# Reading an antibody interface with Cofilin-1B

The starting design was an antibody Fv modelled against Cofilin-1B from Dictyostelium discoideum. Its VH loops sat over a helical stretch of the target and reached the neighbouring strands, while its VL loops faced several positively charged side chains.

Target sequence: MSSGIALAPNCVSTFNDLKLGRKYGGIIYRISDDSKEIIVDSTLPAGCSFDEFTKCLPENECRYVVLDYQYKEEGAQKSKICFVAWCPDTANIKKKMMATSSKDSLRKACVGIQVEIQGTDASEVKDSCFYEKCTKI

Starting design: VH: QVQLVQSGAEVKKPGASVKVSCKASGYSILIDFAHWVRQAPGQGLEWMGYIIPFLDIAKYNEKFRGKATMTSDTSASTAYMELSSLRSDDTAVYYCARSEVLGRHLDYWGQGTTVTVSS VL: DIVMTQSPSTLSASVGDRVTITCKASQDILDNLAWYQQKPGKAPKLLISDADTLQSGVPSRFSGSGSGTEFTLTISSLQPDDFATYFCQQGLDFPWTFGQGTKLEIK

Backbone model:
């Protein structure tokens, strides 16, 4: 899927800092205001709480997130790298469609994604949604 | 609920073109992503591409680049697909289908338009 | 392109049977798999999205499972209305691709 939106130069390097360097617990991406690039909007610290992550999701704007999701399964501490597409129902329809059509270019560039979560409201991005997806795979 | 109603069957000679329409009806609902899927007689399903009417952006399966042209008329809630330089192996049923924002599947399908190319 | 391979190509079964159709992806598609039913002369109908999510109005005898590269569609007790061709589809990468189909014939 191509919308003509390019990745900003640091999208992949920041992802590799999370994946390989364990520098971040999450990365927030967005489409630039001029709709020409996907850019890094902000980062979450290593060890960030799930609540810190959800507070970064705007109520009426689209974001992509790479989250190093931490969880316990059968007593063992585990983690998986999750790709989150956040397109809330209240966001502008053209921007939601642009975010949908541009998602795959970022996701493909982030080699090593283990789980995908897609959310249009808060109920779709709860901790339990991540846990369920992570424990099925 | 989205209902997708396609234009009627077409019989064409080799070298002609055909334009198939796909209109959302029943409710004034936008076609978020309008996809086209073909099914040759006795064959499986082949994804041809989509158009996003609101953005006027199309993405094509490379196999159909130059054969298919996808357009839309947002004011009429209608998507179009034109097939050019028709050959007998373009004989197929052509479906339009919808996907939503973030959708990874085709949740509503038109009834199909049969295009027959014969000499 | 991600190749989707269904098995079997044709399946003959009796009313009441439990049947299983398999779909294999040429690469990891996570849970980005859909199942469709197509009856002769009709458009495909979405049955299952995201590998295991049953669509509204689809009988509960249909279920889906799997992740990664191997997926199944199960019909727990085959009914006469289930005579159709079934297709899987991956939605991870464009072009979206379908399996070749499984024709379910009722004996």
């Amino acid at each position: 899927m191509s919308s003509g939106i390019a990745l900003a130069p640091n999208c992949v390097s920041t992802f590799n800092d999370l994946k390989l360097g364990r520098k971040y617990g999450g990365i927030i991406y967005r489409i630039s205001d001029d709709s020409k690039e996907i850019i890094v909007d902000s980062t979450l610290p290593a060890g960030c709480s799930f609540d810190e992550f959800t507070k970064c999701l705007p109520e009426n704007e689209c974001r992509y997130v790479v989250l190093d999701y931490q969880y316990k399964e059968e007593g063992a501490q585990k983690s998986k790298i999750c790709f989150v597409a956040w397109c809330p129902d209240t966001a502008n329809i053209k921007k939601k469609m642009m975010a949908t059509s541009s998602k795959d270019s970022l996701r493909k560039a982030c080699v090593g994604i283990q789980v995908e979560i897609q959310g249009t409201d808060a109920s779709e991005v709860k901790d339990s949604c991540f846990y369920e997806k992570c424990t099925k795979i | 609920q989205v209902q997708l109603v396609q234009s009627g069957a077409e019989v064409k000679k080799p070298g002609a073109s055909v334009k198939v329409s796909c209109k959302a009806s029943g409710y004034s609902i936008l076609i978020d992503f309008a996809h086209w899927v073909r099914q040759a007689p006795g064959q499986g399903l082949e994804w041809m591409g989509y158009i996003i009417p609101f953005l006027d952006i199309a993405k094509y399966n490379e196999k159909f680049r130059g054969k298919a042209t996808m357009t839309s008329d947002t004011s009429a809630s209608t998507a179009y697909m034109e097939l050019s330089s028709l050959r007998s192996d373009d004989t197929a049923v052509y479906y339009c289908a919808r996907s939503e924002v973030l959708g990874r599947h085709l949740d509503y399908w038109g009834q199909g338009t049969t295009v027959t190319v014969s000499s | 392109d991600i190749v989707m391979t269904q098995s079997p190509s044709t399946l003959s079964a009796s009313v009441g049977d439990r049947v299983t159709i398999t779909c294999k992806a040429s690469q990891d598609i996570l849970d980005n798999l859909a199942w469709y039913q197509q009856k002769p002369g009709k458009a495909p109908k979405l049955l299952i999205s995201d590998a295991d999510t049953l669509q509204s109005g689809v009988p509960s005898r249909f279920s889906g499972s799997g992740s990664g590269t191997e997926f199944t569609l199960t019909i727990s007790s085959l009914q006469p209305d289930d005579f159709a061709t079934y297709f899987c589809q991956q939605g991870l990468d464009f072009p979206w691709t379908f399996g070749q189909g499984t024709k379910l014939e009722i004996k």

All structures and outcomes here were predicted computationally, and none was tested by experiment. Residues are numbered sequentially along each chain, without an antibody numbering scheme.

VH D32, F33, I52, F54 and L55 gathered around target M97. In CDR-H3, VH V101 and L102 lay against target C87, and the VH L102 backbone hydrogen-bonded to target T100 and Q118. VH R104 paired with target E116 but was also near target K103 and R107. Three VL aspartates formed salt bridges: D31 with target K133, D52 with target K136, and D93 with target R107 and K108.

Each step mutated the best design so far, called the parent, and was compared with it.

## The VH loops around target M97

Step 1, VH L55V, ranked worse than the parent. Leucine had touched target K94, M97 and M98, whereas the shorter valine reached only K94 and M97. VH I57 picked up M98, but VH F54 lost M97. The reach of leucine probably helped cover this part of the helix.

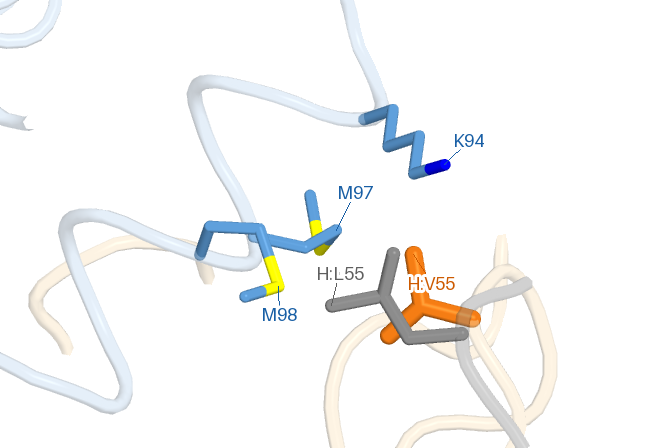
VH L55V is shown with target K94, M97 and M98, with the old side chain gray, the new one orange and target residues blue. Each close-up shows one of several predicted models, with close polar atoms joined by dashes; the text counts only contacts that most of the models share.

Step 2 combined VH F33W with VH I52Y and was predicted to be severely damaging. Both original residues had rested on target M97, and VH F33 also met target T100. The variant could not be placed reliably, so its contacts were uncertain. Two larger side chains may have overcrowded a close fit.

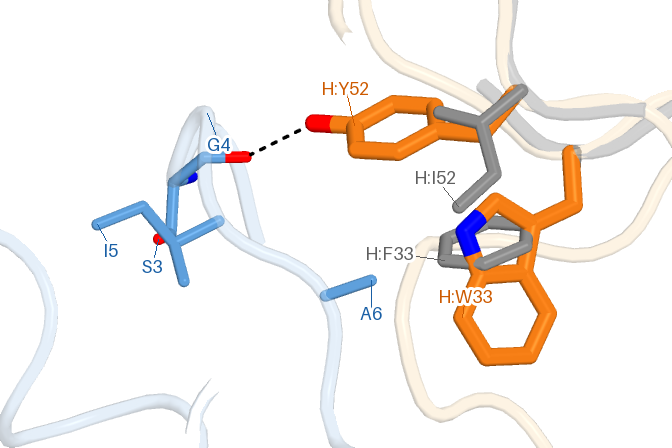
VH I52Y and F33W appear with target S3, G4, I5 and A6, with the old binder superimposed on the new pose.

In step 3, VH F33Y and VH V101F made binding far less likely, by the model. In the parent, phenylalanine had contacted target M97 and T100, and valine had contacted target C87 and K96. No dependable binding arrangement emerged, leaving it open whether the added hydroxyl, the new ring or both were responsible.

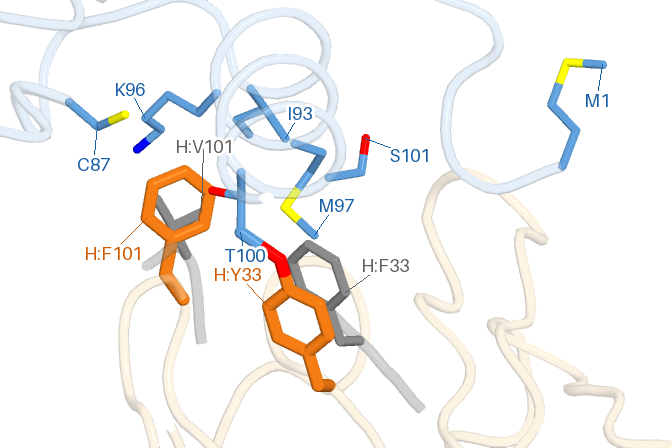
VH V101F and F33Y are drawn with target residues including C87, K96, M97 and T100.

The step 4 pair, VH Y50M and VH V101Q, was inferior by the score. Tyrosine had only grazed target S101, and methionine found no consistent partner. Glutamine traded valine's contacts with target C87 and K96 for M97 and T100, while VH F33 lost T100 and VH I52 lost M97. A longer, polar residue may have disturbed its neighbours, although neither mutation was tested alone.

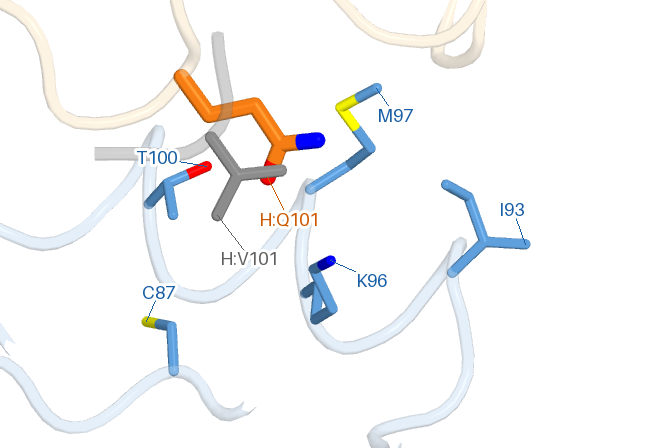
VH V101Q is shown among target C87, I93, K96, M97 and T100.

Step 5 introduced VH L55W and VH V101W, and ranked far worse. The leucine on target K94, M97 and M98 and the valine on target C87 and K96 both became tryptophan, and no trustworthy pose resulted. Excess bulk was a plausible cause. The starting design remained the parent.

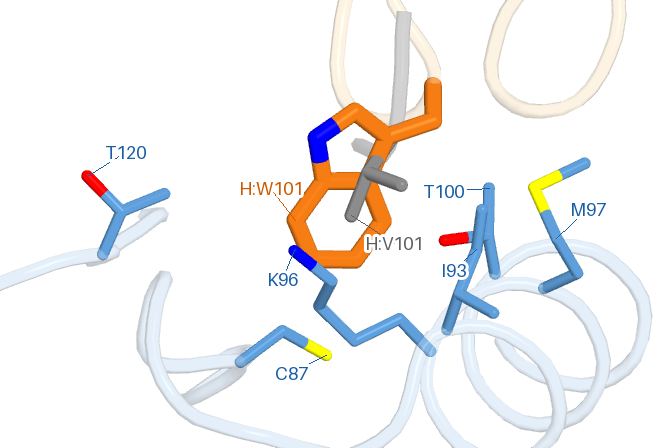
VH V101W appears with target residues including C87, K96, M97 and T120.

## CDR-L1 beside target E116 and K133

With VH K59Q and VL D31W, step 6 was expected to give a much weaker binder. Lysine had hardly reached target S2, whereas glutamine touched target M1 and hydrogen-bonded to S3. Tryptophan spread across target V115, E116 and K133, but gave up aspartate's salt bridge to K133. The added contacts may have been a poor exchange for that charge pair.

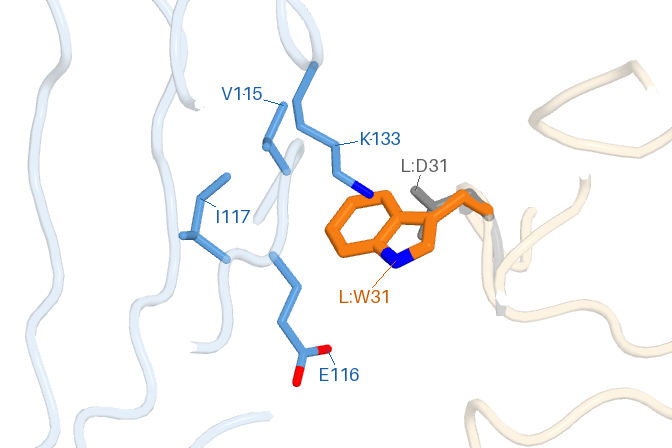
VL D31W is drawn beside target V115, E116, I117 and K133.

Step 7, VL N32K, was predicted to be advantageous. Asparagine had scarcely met target E116, but lysine lay against it and hydrogen-bonded to its backbone. The VH L102 backbone also gained a hydrogen bond to target K103. Lysine's extra reach apparently outweighed the cost of approaching the positive target K133, and this variant became the parent.

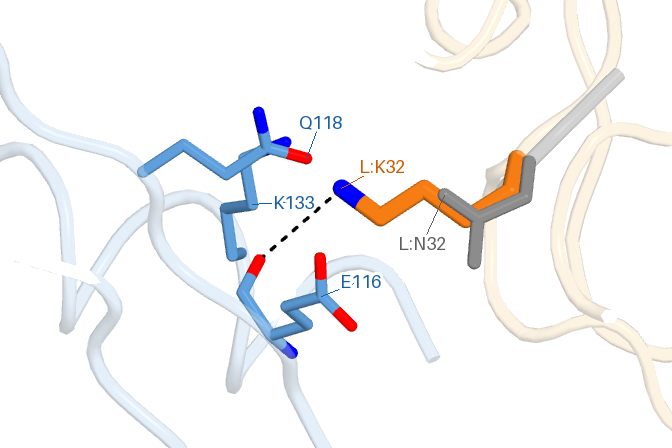
VL N32K is shown with target E116, Q118 and K133.

## Packing near target C87 and I93

Step 8 paired VH L102Y with VL D52W and ranked worse. Tyrosine hydrogen-bonded to the backbone of target C87 and reached T120, but lacked leucine's contact with target A85 and its backbone hydrogen bonds to T100, K103 and Q118. Tryptophan replaced the salt bridge to target K136 with simple packing. Either loss could have mattered.

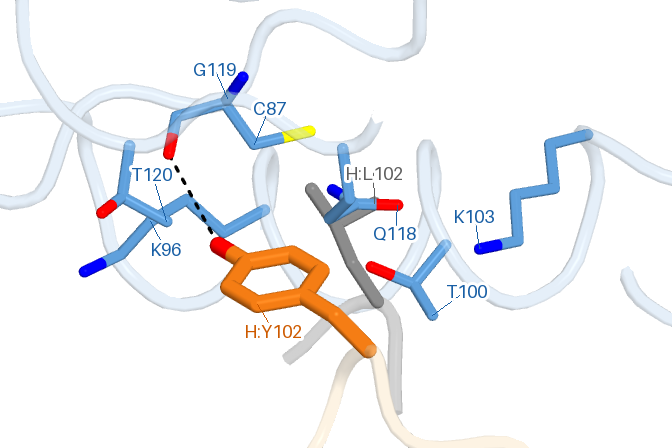
VH L102Y appears with target residues including C87, T100, Q118 and T120.

VH I31D and VH F54I, in step 9, were together superior by the score. The parent's phenylalanine had touched only target K94, whereas isoleucine met I93, K94 and M97. At VH 31, a marginal contact with target M97 gave way to packing on I93. A compact branched residue may have fitted the helix better than a flat ring, but the credit could not be divided. Both mutations were carried forward.

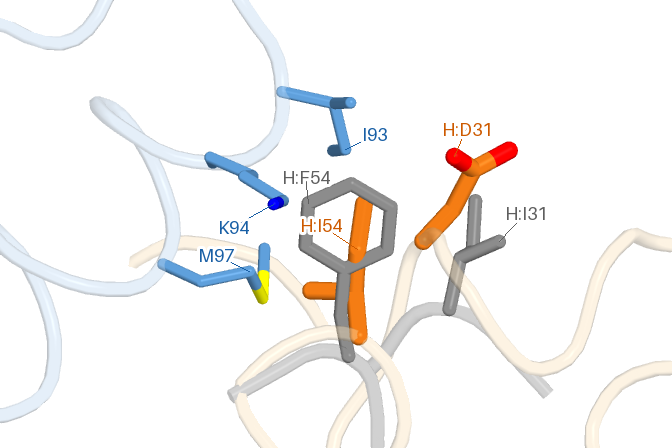
VH F54I and I31D are shown against target I93, K94 and M97.

## The VL contacts with target K133 and K136

Step 10, VL D31E, was less likely to bind, by the model. Glutamate kept the salt bridge to target K133, but VL D50 lost its own bridge to that lysine, and VL K32 lost its hydrogen bond to the target E116 backbone. With charge unchanged, one extra methylene seemed enough to unsettle the surrounding network.

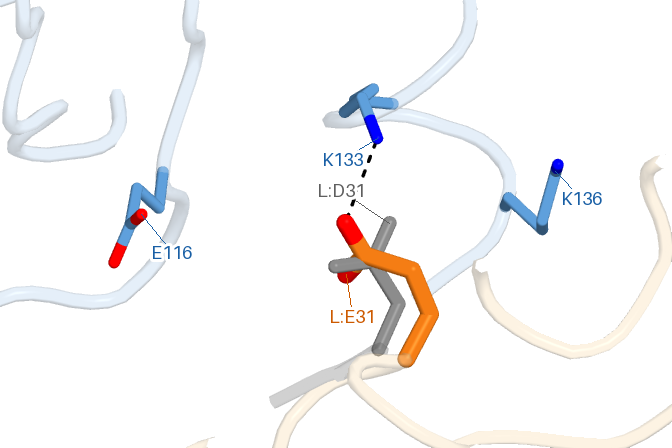
VL D31E is drawn with target E116, K133 and K136.

In step 11, VL D52Q was predicted to be tolerated, ranking about level with the parent. Glutamine packed against target K136 and hydrogen-bonded to it in place of the salt bridge. A neutral polar partner thus appeared sufficient here, though the mutation was not kept.

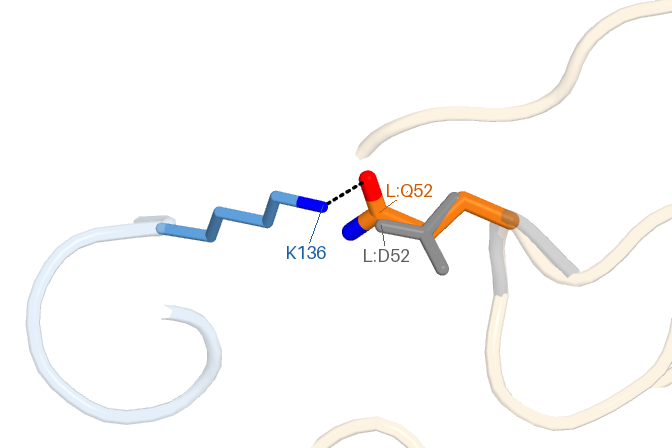
VL D52Q is shown next to target K136.

## CDR-H3 beside target K103 and Q118

Step 12, VH L102M with VH R104N, ranked far worse. Methionine preserved leucine's packing and added target A99 and K103, though the backbone hydrogen bond to K103 disappeared. The parent's arginine had bridged to target D104 and E116, while asparagine merely brushed target K103 and Q118. Removing those salt bridges without a replacement was a likely cost, but the methionine may have contributed too.

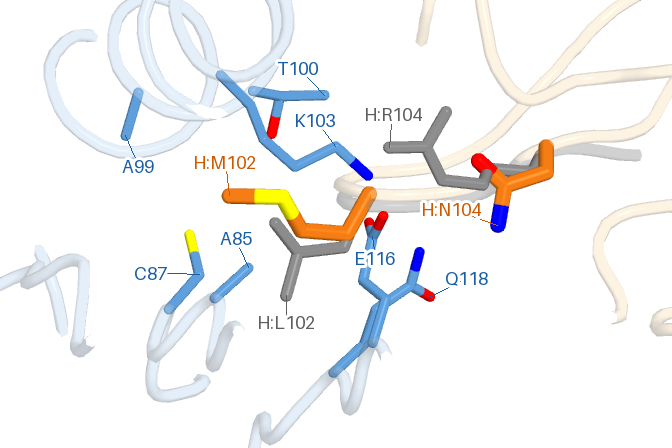
VH L102M and R104N appear with target residues including C87, K103, E116 and Q118.

Step 13 combined VH L30D and VH R104D, leaving the rank essentially unchanged. VH 30 stayed at the fringe of target I93. Aspartate at VH 104 surrendered arginine's salt bridges but formed one with target K103 and hydrogen-bonded to Q118, while sitting near the negative target E116. In this mixed patch, either charge probably met both attraction and repulsion. The parent was retained.

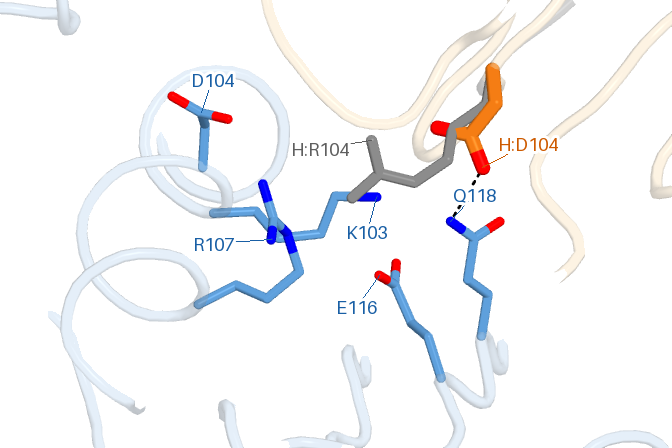
VH R104D is drawn among target K103, D104, R107, E116 and Q118.

VH G103K with VH R104D, in step 14, was expected to make a stronger binder. Aspartate again engaged target K103 and Q118, and VL K32 exchanged its hydrogen bond to the target E116 backbone for a salt bridge with that residue. The new VH lysine, like the glycine before it, hardly touched the target, so its direct contacts did not explain the difference from step 13. It may have altered the loop's shape or charge balance. Both mutations entered the parent.

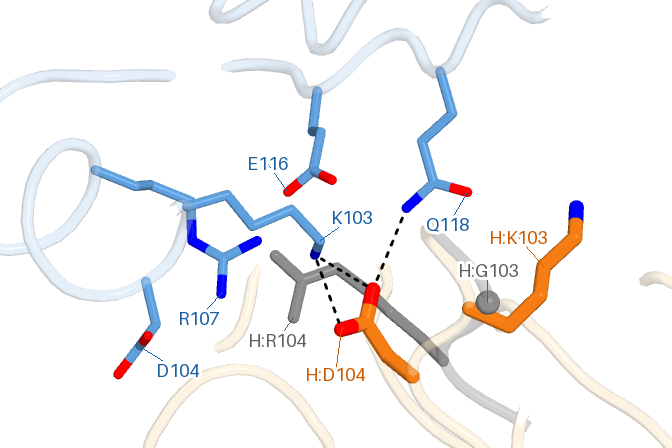
VH R104D and G103K are shown with target K103, D104, R107, E116 and Q118.

## The rim of the helical patch

Step 15 tested VH L30D alone, and it was neither superior nor inferior by the score. Both leucine and aspartate only skimmed target I93. This suggested that the mutation had also mattered little in step 13, and that VH R104D had needed VH G103K alongside it to give a gain.

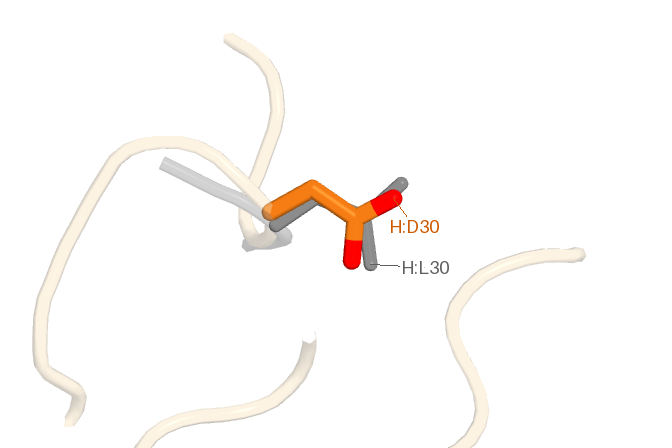
VH L30D is shown with no target residue near enough to draw.

The mutations of step 16, VH L55Y and VL D93Q, were predicted to be tolerated, without a gain. Tyrosine lost target M97 but kept K94 and M98 and hydrogen-bonded to the K94 backbone. Glutamine stayed against target K108 without the salt bridge. Gains and losses may have cancelled, or each may have been small.

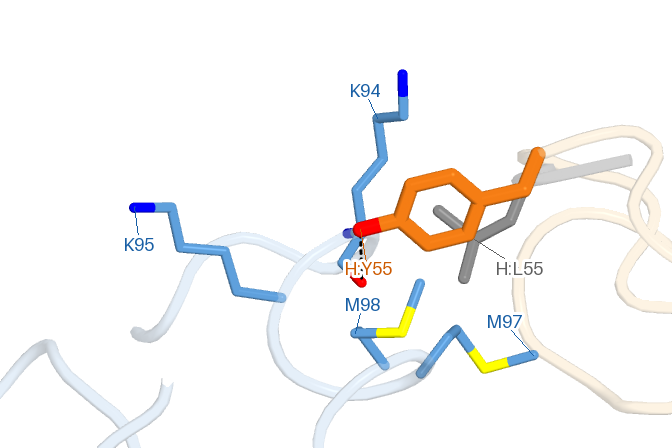
VH L55Y appears beside target K94, K95, M97 and M98.

Step 17, VH D32A, ranked about the same as the parent. By this stage the aspartate made only glancing contact with target M97, as did alanine, so the carboxylate seemed dispensable.

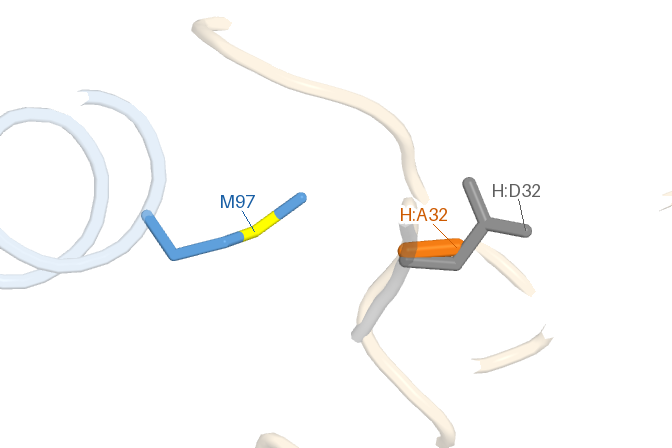
VH D32A is drawn near target M97.

After VH D31G and VH I52V in step 18, binding was about as likely as before, by the model. Aspartate and glycine at VH 31 both lay at the limit of contact with target I93 and M97, and valine preserved isoleucine's packing on M97. Little was apparently lost by trimming them. Nothing from steps 15 to 18 was carried forward.

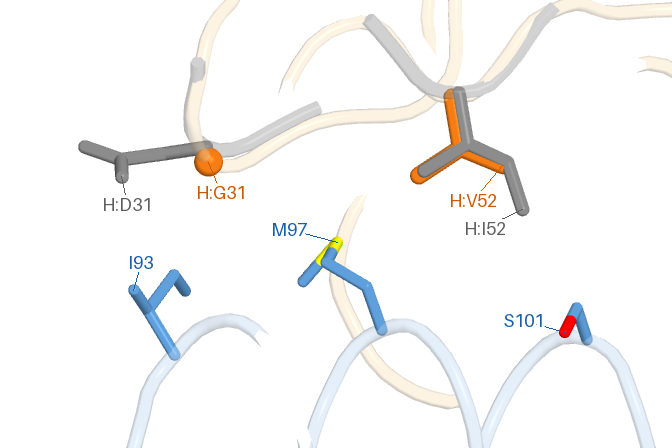
VH I52V and D31G are shown with target I93, M97 and S101.

## Where CDR-H3 meets CDR-L3

Step 19, VH D104Q with VL G91W, was predicted to be highly damaging. Glutamine lost aspartate's salt bridge to target K103 and hydrogen bond to Q118. Glycine had lightly touched target R107, and tryptophan, for all its size, only grazed K103 and Q118. VH L102 also lost its backbone hydrogen bonds to target T100 and Q118. The missing charge, the added bulk or both may have displaced CDR-H3.

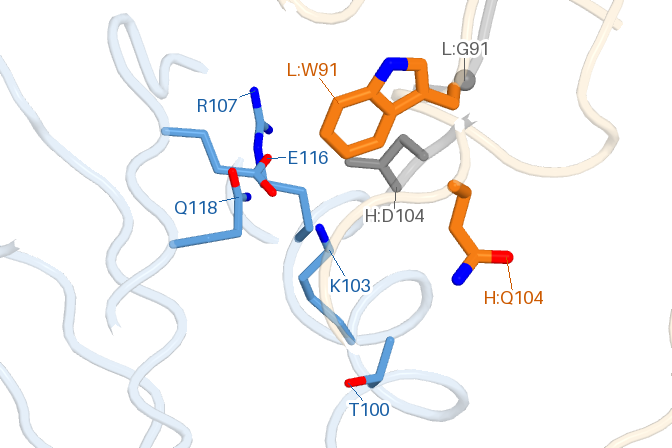
VH D104Q and VL G91W appear with target T100, K103, R107, E116 and Q118.

## The interface as a whole

The best design was the step 14 variant, which ranked far better than the start and had a confidently predicted interface. It carried VH I31D, F54I, G103K and R104D, together with VL N32K.

Final design: VH: QVQLVQSGAEVKKPGASVKVSCKASGYSILDDFAHWVRQAPGQGLEWMGYIIPILDIAKYNEKFRGKATMTSDTSASTAYMELSSLRSDDTAVYYCARSEVLKDHLDYWGQGTTVTVSS VL: DIVMTQSPSTLSASVGDRVTITCKASQDILDKLAWYQQKPGKAPKLLISDADTLQSGVPSRFSGSGSGTEFTLTISSLQPDDFATYFCQQGLDFPWTFGQGTKLEIK

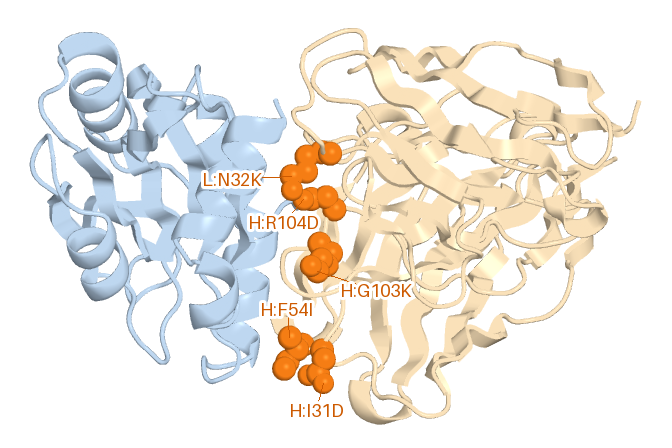
The whole final complex is shown with the target pale blue, the binder pale orange and side chains that differ from the start as orange spheres.

Around target M97, the predictions favored a close hydrophobic cover: phenylalanine at VH 33 and aliphatic residues at VH 52, 54 and 55, with VH 55 long enough to reach target M98. Against target C87 they favored VH V101 and L102, with the L102 backbone hydrogen-bonded to target T100 and Q118.

On the charged surface, they favored aspartate at VH 104 facing target K103 when accompanied by lysine at VH 103, lysine at VL 32 facing target E116, and aspartate over glutamate at VL 31 facing target K133. VH 30 to 32 were permissive, and glutamine could stand in at VL 52 and, in one paired step, at VL 93.

The predictions disfavored variants with larger aromatics at VH 33, 101 or 102, a neutral amide at VH 104, or a new tryptophan at any position tried. Those warnings all came from paired mutations, so they applied most firmly to the combinations tested. Overall, well-fitted side chains and well-placed charges ranked above added bulk.